Designing a nanobody against a DUF1902 domain

The surface this nanobody covers is largely helical, with acidic side chains beside small hydrophobic ones. It belongs to a DUF1902 domain-containing protein from the Cyanobacteriota/Melainabacteria group. All structures and outcomes here come from prediction, and binding was never measured.

Target: MTLNDPRKIYTHATNASSNETGAVLHVRYKGTSRDIALDILEVESGTADDEIKRAVAAFLDTSLDDLKLLVIERHENGNLTMRPPAVFG

Starting nanobody: QVQLVESGGGSVQAGGSLRLSCAASGYTSSIRMMGWFRQAPGKEREGVAALGTRSGRTYYADSVKGRFTVSLDNAKNTVYLQMNSLKPEDTALYYCAAATIGAGLRLEESDYDYWGQGTQVTVSA

Predicted structure:
């Protein structure tokens, strides 16, 4: 049985030049800020919010419930921000 | 529902090489990390190497760094462990493991959801 793309060969981009930057997730939670490279989480900018939250919960060794209300913003440069929702009202 | 089957184990003299294979089947598109662990007689199981299936990043235990290489053949749903410059201390039952959540490409058993049955590697002096 093959993965969903059986003819694709995974190649590690050892040609990542000094001009390339890895995309990061900026986590702003409980008054602190933290950056996590997307590569470390094994996710992409287009990965569903709930999958990103599960990966972050595992990485930070915290409850998924703590992260469920956070919002994920996707920026043009490929970076993400996970933060509390704005309070209006 | 992921099944992992290791192969390629055997006996070799110190300084020799072996290549282990781990064939994955079932819902393999969900796998985000693959790892190799080993357990020597009378010892606890320890992490050897890990590979991220999205990033292609690899991570190695200090004891094997420079001698072992983990790689993935996507077309065959197979991860490999190339073991060079083998030492008697490498004698162990080697296990393939898979995880559906990326957690920093660590060699922690609790991060891995699926396990193979193991393949024996014996390195004689």
């Amino acid at each position: 049985m093959t993965l969903n793309d059986p003819r694709k060969i995974y190649t590690h981009a050892t040609n990542a030049s000094s001009n390339e930057t890895g995309a990061v997730l900026h986590v702003r939670y409980k008054g602190t800020s933290r950056d996590i490279a997307l590569d470390i989480l094994e996710v992409e900018s287009g990965t569903a919010d709930d999958e990103i939250k599960r990966a972050v919960a595992a990485f930070l060794d915290t409850s998924l419930d703590d992260l469920k209300l956070l919002v994920i913003e996707r920026h043009e440069n490929g970076n993400l921000t996970m933060r509390p929702p704005a309070v209006f009202g | 529902q992921v099944q992992l089957v290791e192969s390629g184990g055997g006996s070799v003299q110190a300084g020799g090489s072996l290549r282990l294979s781990c064939a994955a089947s079932g819902y393999t598109s969900s796998i985000r990390m693959m790892g190799w662990f080993r357990q020597a007689p009378g010892k606890e199981r320890e992490g050897v190497a890990a590979l991220g299936t999205r990033s292609g990043r690899t991570y190695y235990a200090d004891s094997v760094k420079g001698r072992f290489t983990v790689s993935l053949d996507n077309a065959k749903n197979t991860v490999y462990l190339q073991m060079n410059s083998l030492k008697p201390e490498d004698t162990a039952l080697y296990y393939c493991a898979a995880a559906t959540i990326g957690a920093g490409l660590r060699l922690e058993e609790s991060d891995y959801d699926y396990w193979g049955q193991g393949t024996q590697v014996t390195v004689s002096a």

Numbering runs sequentially along each chain, without an antibody scheme. At the start, the binder's CDR1 reaches target Glu42 and Glu51, CDR2 lies against Asp39 and Glu42, and CDR3 meets Ile40, Ala55 and Ala58. Each step is compared with the parent sequence, meaning the best design so far.

Step 1 combines R54M and G56R in CDR2, and the variant behaves as an improved binder in the prediction. Met54 keeps the arginine's backbone hydrogen bond and packing with target Glu42 and also rests against Glu44. Arg56 grazes target Asn15, where glycine had no steady contact. The pose shifts, and binder Arg32 trades its hydrogen bond to the Glu42 backbone for packing. Neither change can be credited alone, and both enter the parent sequence.

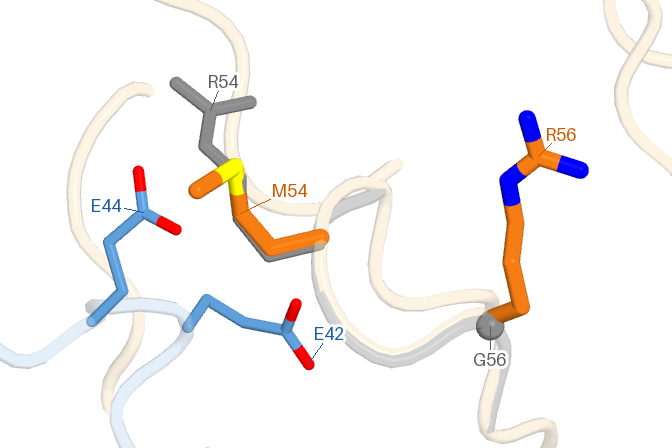
R54M and G56R near target Glu42 and Glu44, with old side chains gray, new ones orange and target residues blue. In every panel, a dashed line is a polar contact in that particular model; the description keeps to bonds found in a majority of the models.

In step 2, the R57A and R106Q variant shows far poorer predicted binding, with no reliable placement on the target. Alanine gives up the salt bridge from binder Arg57 to target Asp39. Glutamine removes a potential repulsion between CDR3's Arg106 and target Arg7, but any relief is not enough.

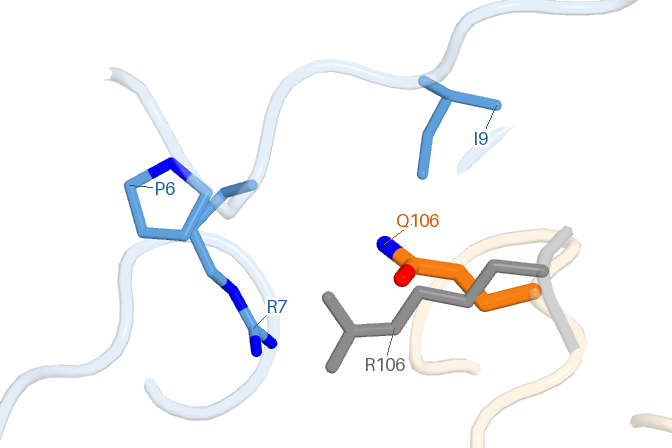
R106Q beside target Pro6, Arg7 and Ile9.

Swapping in R56H and G104T at step 3 is expected to leave a weaker binder, and its pose is uncertain. Binder Arg56 only brushes target Asn15, whereas Gly104 hydrogen bonds to target Ile40, backbone to backbone. A branched threonine may crowd that close approach, though the histidine could also contribute.

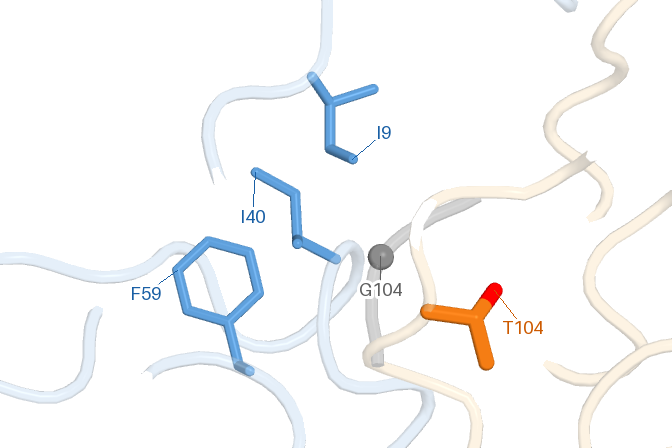
G104T with target Ile9, Ile40 and Phe59.

Step 4 alters the binder by R106G alone. Its predicted grip loosens, and no clear pose emerges. The arginine's proximity to the like charge of target Arg7 does not explain this. Perhaps glycine makes CDR3 too flexible.

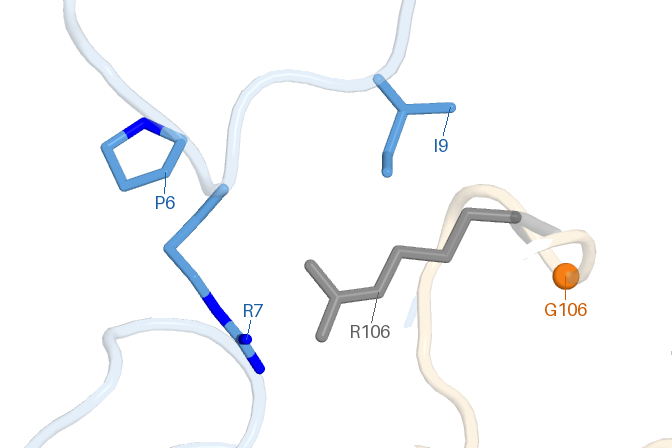
R106G near target Pro6, Arg7 and Ile9.

Step 5 pairs G104S with R106S, and the variant is modelled as a badly compromised binder without a settled position. Serine adds bulk where binder Gly104 meets the backbone of target Ile40, while the arginine near target Arg7 is lost again. Either could be responsible.

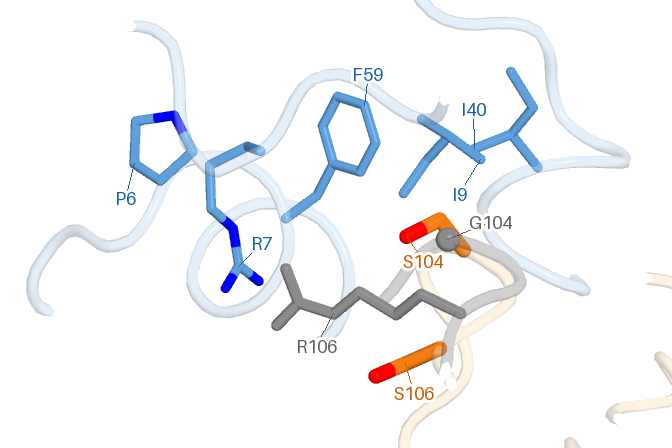
G104S and R106S among target Pro6, Arg7, Ile9, Ile40 and Phe59.

The R32Y variant of step 6 shows much poorer computed binding and cannot be placed with confidence. In CDR1, Arg32 lies against target Glu42 and forms a salt bridge with Glu51. Tyrosine can pack but has no positive charge, which probably matters between these acids.

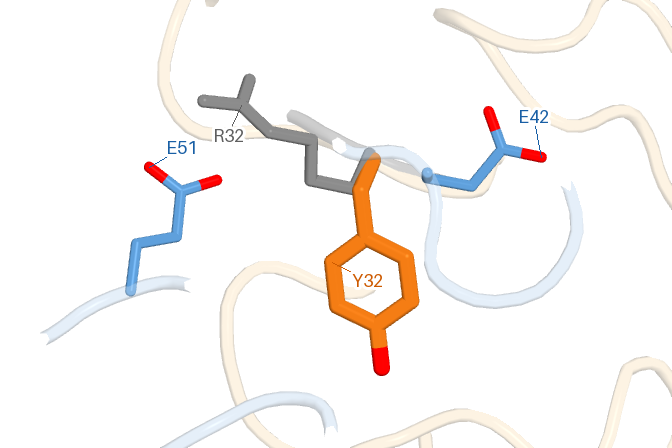
R32Y facing target Glu42 and Glu51.

For step 7, swapping in R32Y together with S55A should leave a far weaker binder, again with no dependable pose. Alanine lacks the hydroxyl that binder Ser55 offers target Glu42. Since R32Y is already so costly, this says little about the serine.

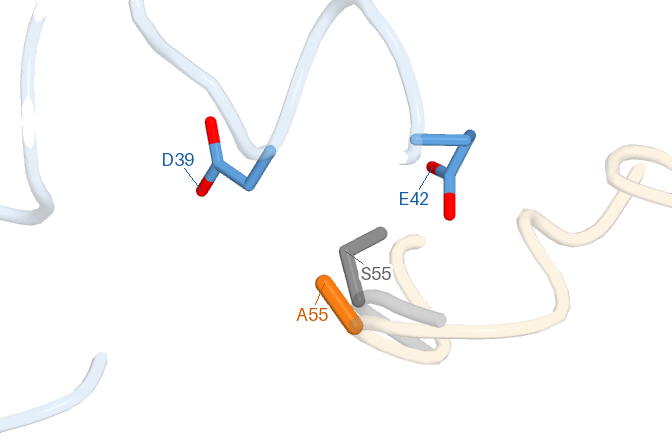
S55A next to target Asp39 and Glu42.

Step 8 alters CDR3 by D111L, and the modelled grip tightens. The aspartate has no steady contact, and leucine only skims target Ala58, but the pose shifts. Binder Arg57 now packs against target Tyr10, and binder Tyr59 gains packing with Pro6 and a hydrogen bond to the Asn4 backbone. Binder Ile101 leaves target Ala55. The benefit may come from this repositioning, or from shedding a negative charge near an acidic surface. Leu111 is carried forward.

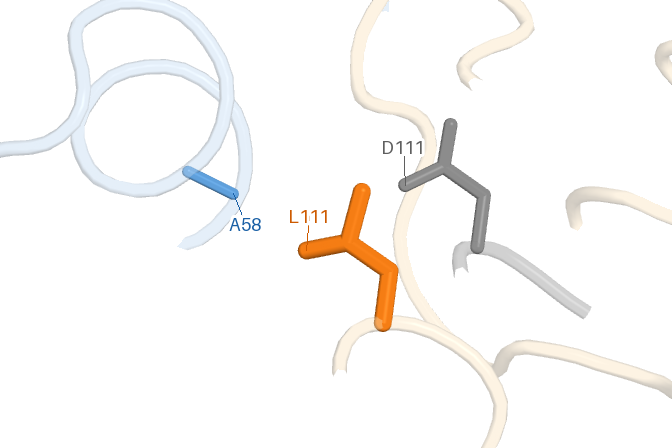
D111L and target Ala58.

Step 9 brings M33V and Y59F, and the variant is predicted to behave as an improved binder. In CDR1, Val33 just reaches target Glu42, where methionine had no steady contact. In CDR2, Phe59 gives up the tyrosine's hydrogen bond to target Asn4, keeps packing against Asn4, Pro6 and Ile9, and adds Tyr10. Binder Leu105 loses its contact with Pro6. A nonpolar ring plausibly suits this mostly hydrophobic patch, although the gain belongs to the pair. Both join the parent sequence.

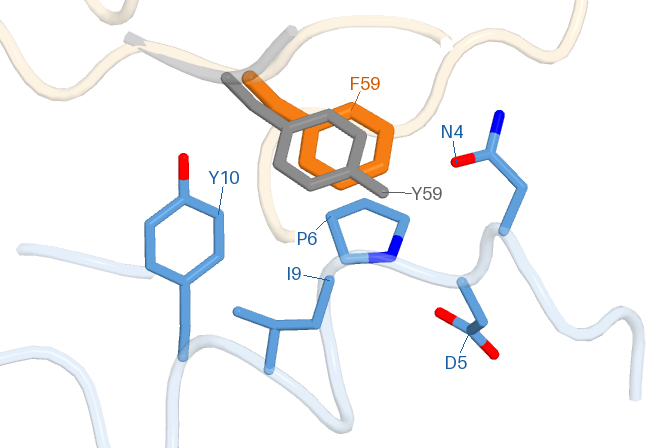
Y59F against target Asn4, Pro6, Ile9 and Tyr10.

At step 10, the S55D variant shows far poorer binding in the model, which finds no convincing pose. Binder Ser55 packs against target Asp39 and hydrogen bonds to Glu42 through both backbone and side chain. Aspartate puts a negative charge between those carboxylates, so repulsion is the likely cause.

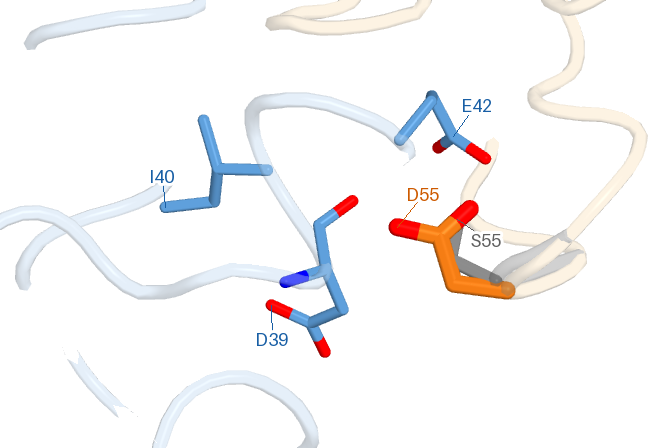
S55D with target Asp39, Ile40 and Glu42.

Swapping in R32N and G52A at step 11 is predicted to leave a much weaker binder of uncertain placement. Asparagine is too short and too neutral to replace the salt bridge from binder Arg32 to target Glu51. Alanine also adds a methyl group where CDR2's Gly52 grazes target Glu42.

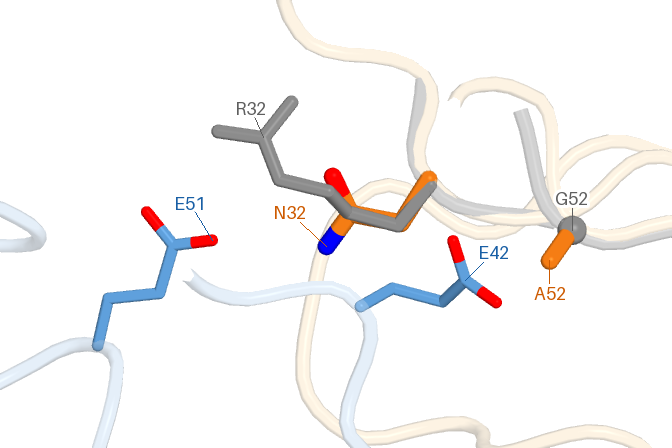
R32N and G52A near target Glu42 and Glu51.

Step 12 alters the binder by R57F and A103P. Its expected grip loosens sharply, and the pose is unresolved. Phenylalanine cannot pair with target Asp39 as Arg57 does. Proline constrains the CDR3 backbone where Ala103 rests on target Ala58, so both changes are suspects.

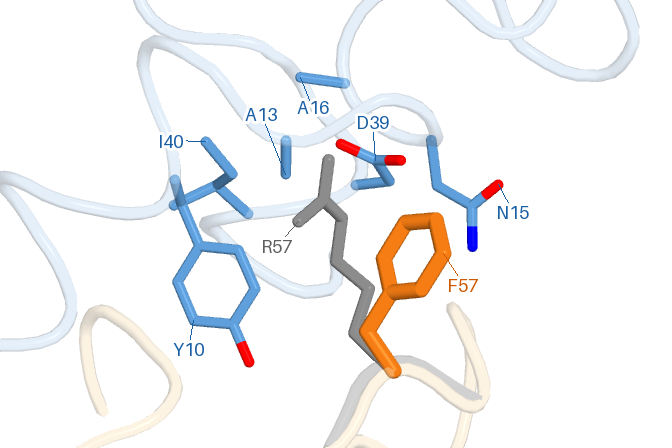
R57F among target Tyr10, Ala13, Asn15 and Asp39.

The step 13 variant, R32T with A103G, behaves as a severely compromised binder in the calculation and lacks a trustworthy pose. Threonine forfeits the salt bridge to target Glu51, and glycine removes the methyl group that sits against target Ala58.

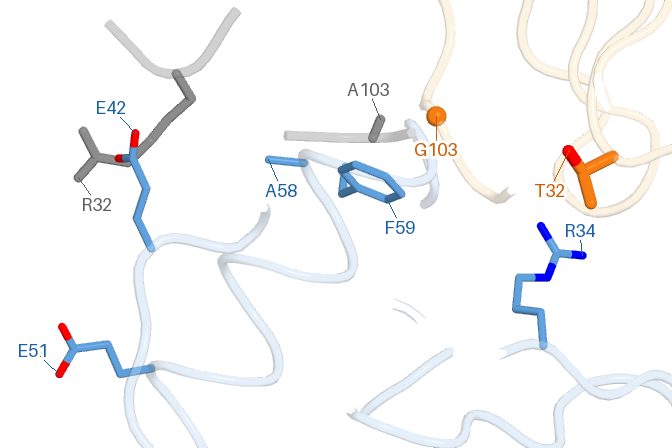
R32T and A103G with target Glu42, Glu51, Ala58 and Phe59.

In step 14, the G104M and R106K variant shows far poorer predicted binding, with no clear placement. In the current parent sequence, Arg106 is still close to target Arg7, but it packs against Pro6 and Arg7, hydrogen bonds to the Ala58 backbone and forms a salt bridge with Asp61. Lysine keeps the charge but may not reproduce that network. Methionine may separately obstruct the backbone bond to target Ile40.

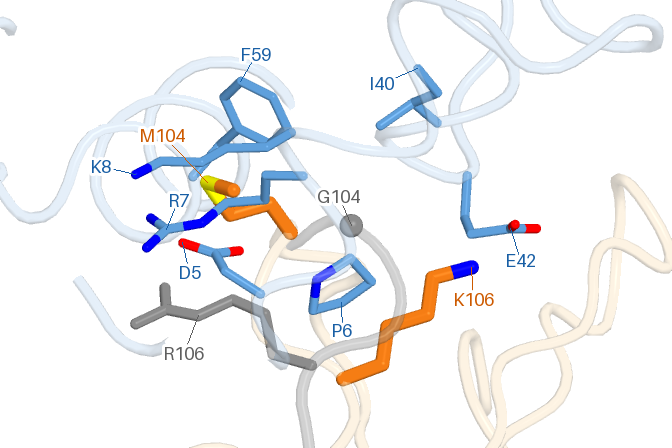
G104M and R106K near target Pro6, Arg7, Ile40 and Phe59.

Swapping in S55G and F59V at step 15 leaves a far weaker binder by prediction, in a shifted pose. Gly55 retains only the backbone hydrogen bond to target Glu42, losing serine's side-chain bond and its packing against Asp39. Val59 makes no steady contact, apparently too short for the patch from target Asn4 to Tyr10 that phenylalanine covers.

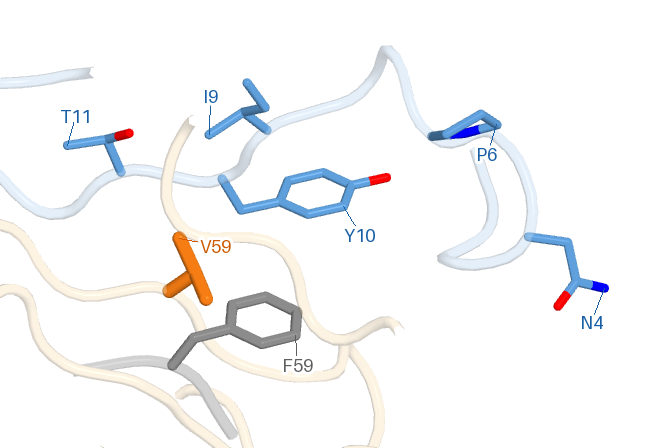
F59V opposite target Asn4, Pro6, Ile9 and Tyr10.

Step 16 alters the binder by S55A and I101T. The computed grip is greatly loosened, and no pose is convincing. The hydroxyl that bonds to target Glu42 disappears, while a smaller, polar threonine replaces CDR3's Ile101, which by now packs against target Arg54. Their effects cannot be separated.

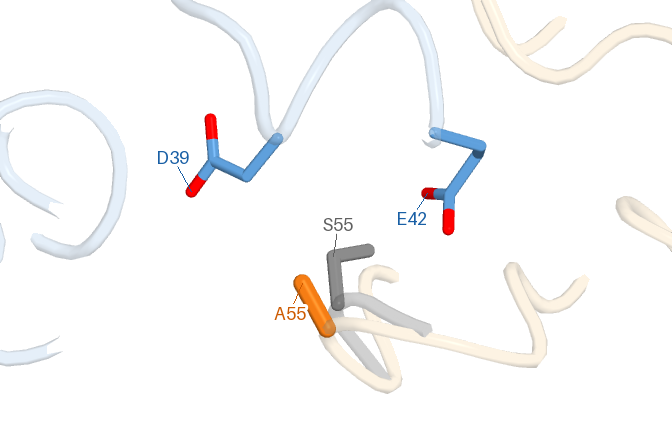
S55A beside target Asp39 and Glu42.

Step 17 combines R32F and L107V, giving a variant predicted to be heavily compromised and not reliably placed. Binder Leu107 has only a glancing contact with target Asn4. Losing the salt bridge to target Glu51 seems the likelier cause, as with tyrosine at position 32.

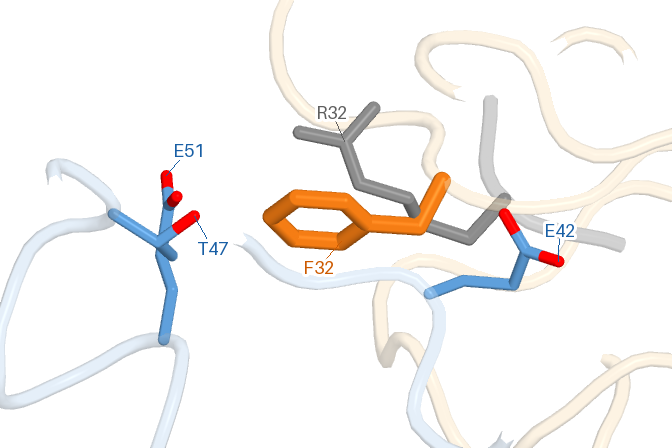
R32F with target Glu42, Thr47 and Glu51.

The G102M variant of step 18 shows much poorer modelled binding and no settled pose. In CDR3, Gly102 lightly touches target Leu41, Glu42 and Ala55. There may be no room for methionine, or the loop may need a backbone shape that favors glycine.

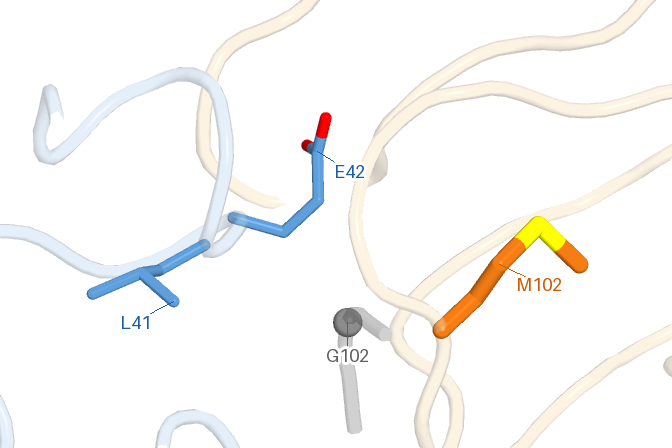
G102M near target Leu41 and Glu42.

The best design overall comes from step 9 and carries M33V, R54M, G56R, Y59F and D111L. It is predicted to bind far better than the start, with moderate confidence in its interface.

Final nanobody: QVQLVESGGGSVQAGGSLRLSCAASGYTSSIRVMGWFRQAPGKEREGVAALGTMSRRTFYADSVKGRFTVSLDNAKNTVYLQMNSLKPEDTALYYCAAATIGAGLRLEESLYDYWGQGTQVTVSA

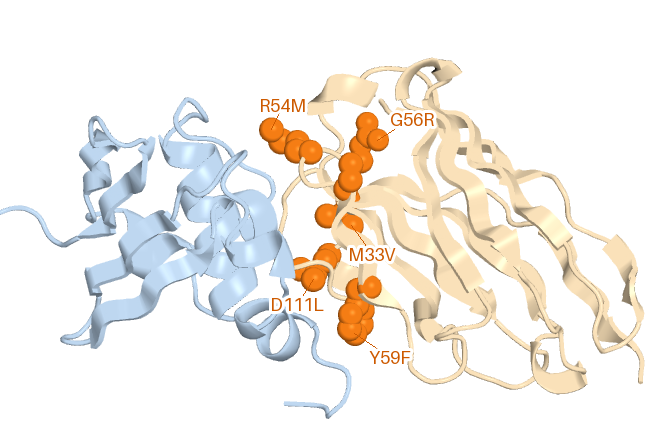
The final complex, with the target pale blue, the binder pale orange and side chains that differ from the start as orange spheres.

For this target, the predictions favor arginines at binder positions 32, 57 and 106, paired with target Glu51, Asp39 and Asp61, although position 57 is only changed alongside other positions. They favor serine at 55, hydrogen bonding to target Glu42, with methionine at 54 packing beside it. Phenylalanine at 59 suits the target's Pro6, Ile9 and Tyr10 patch, and leucine is preferred to aspartate at 111. In CDR3, they support glycine at 102 and, on evidence from paired changes only, Ile101, Ala103 and Gly104. They argue against an acid at 55, a neutral residue at 32, bulk at the CDR3 glycines, and removing Arg106 merely because it sits near a like charge.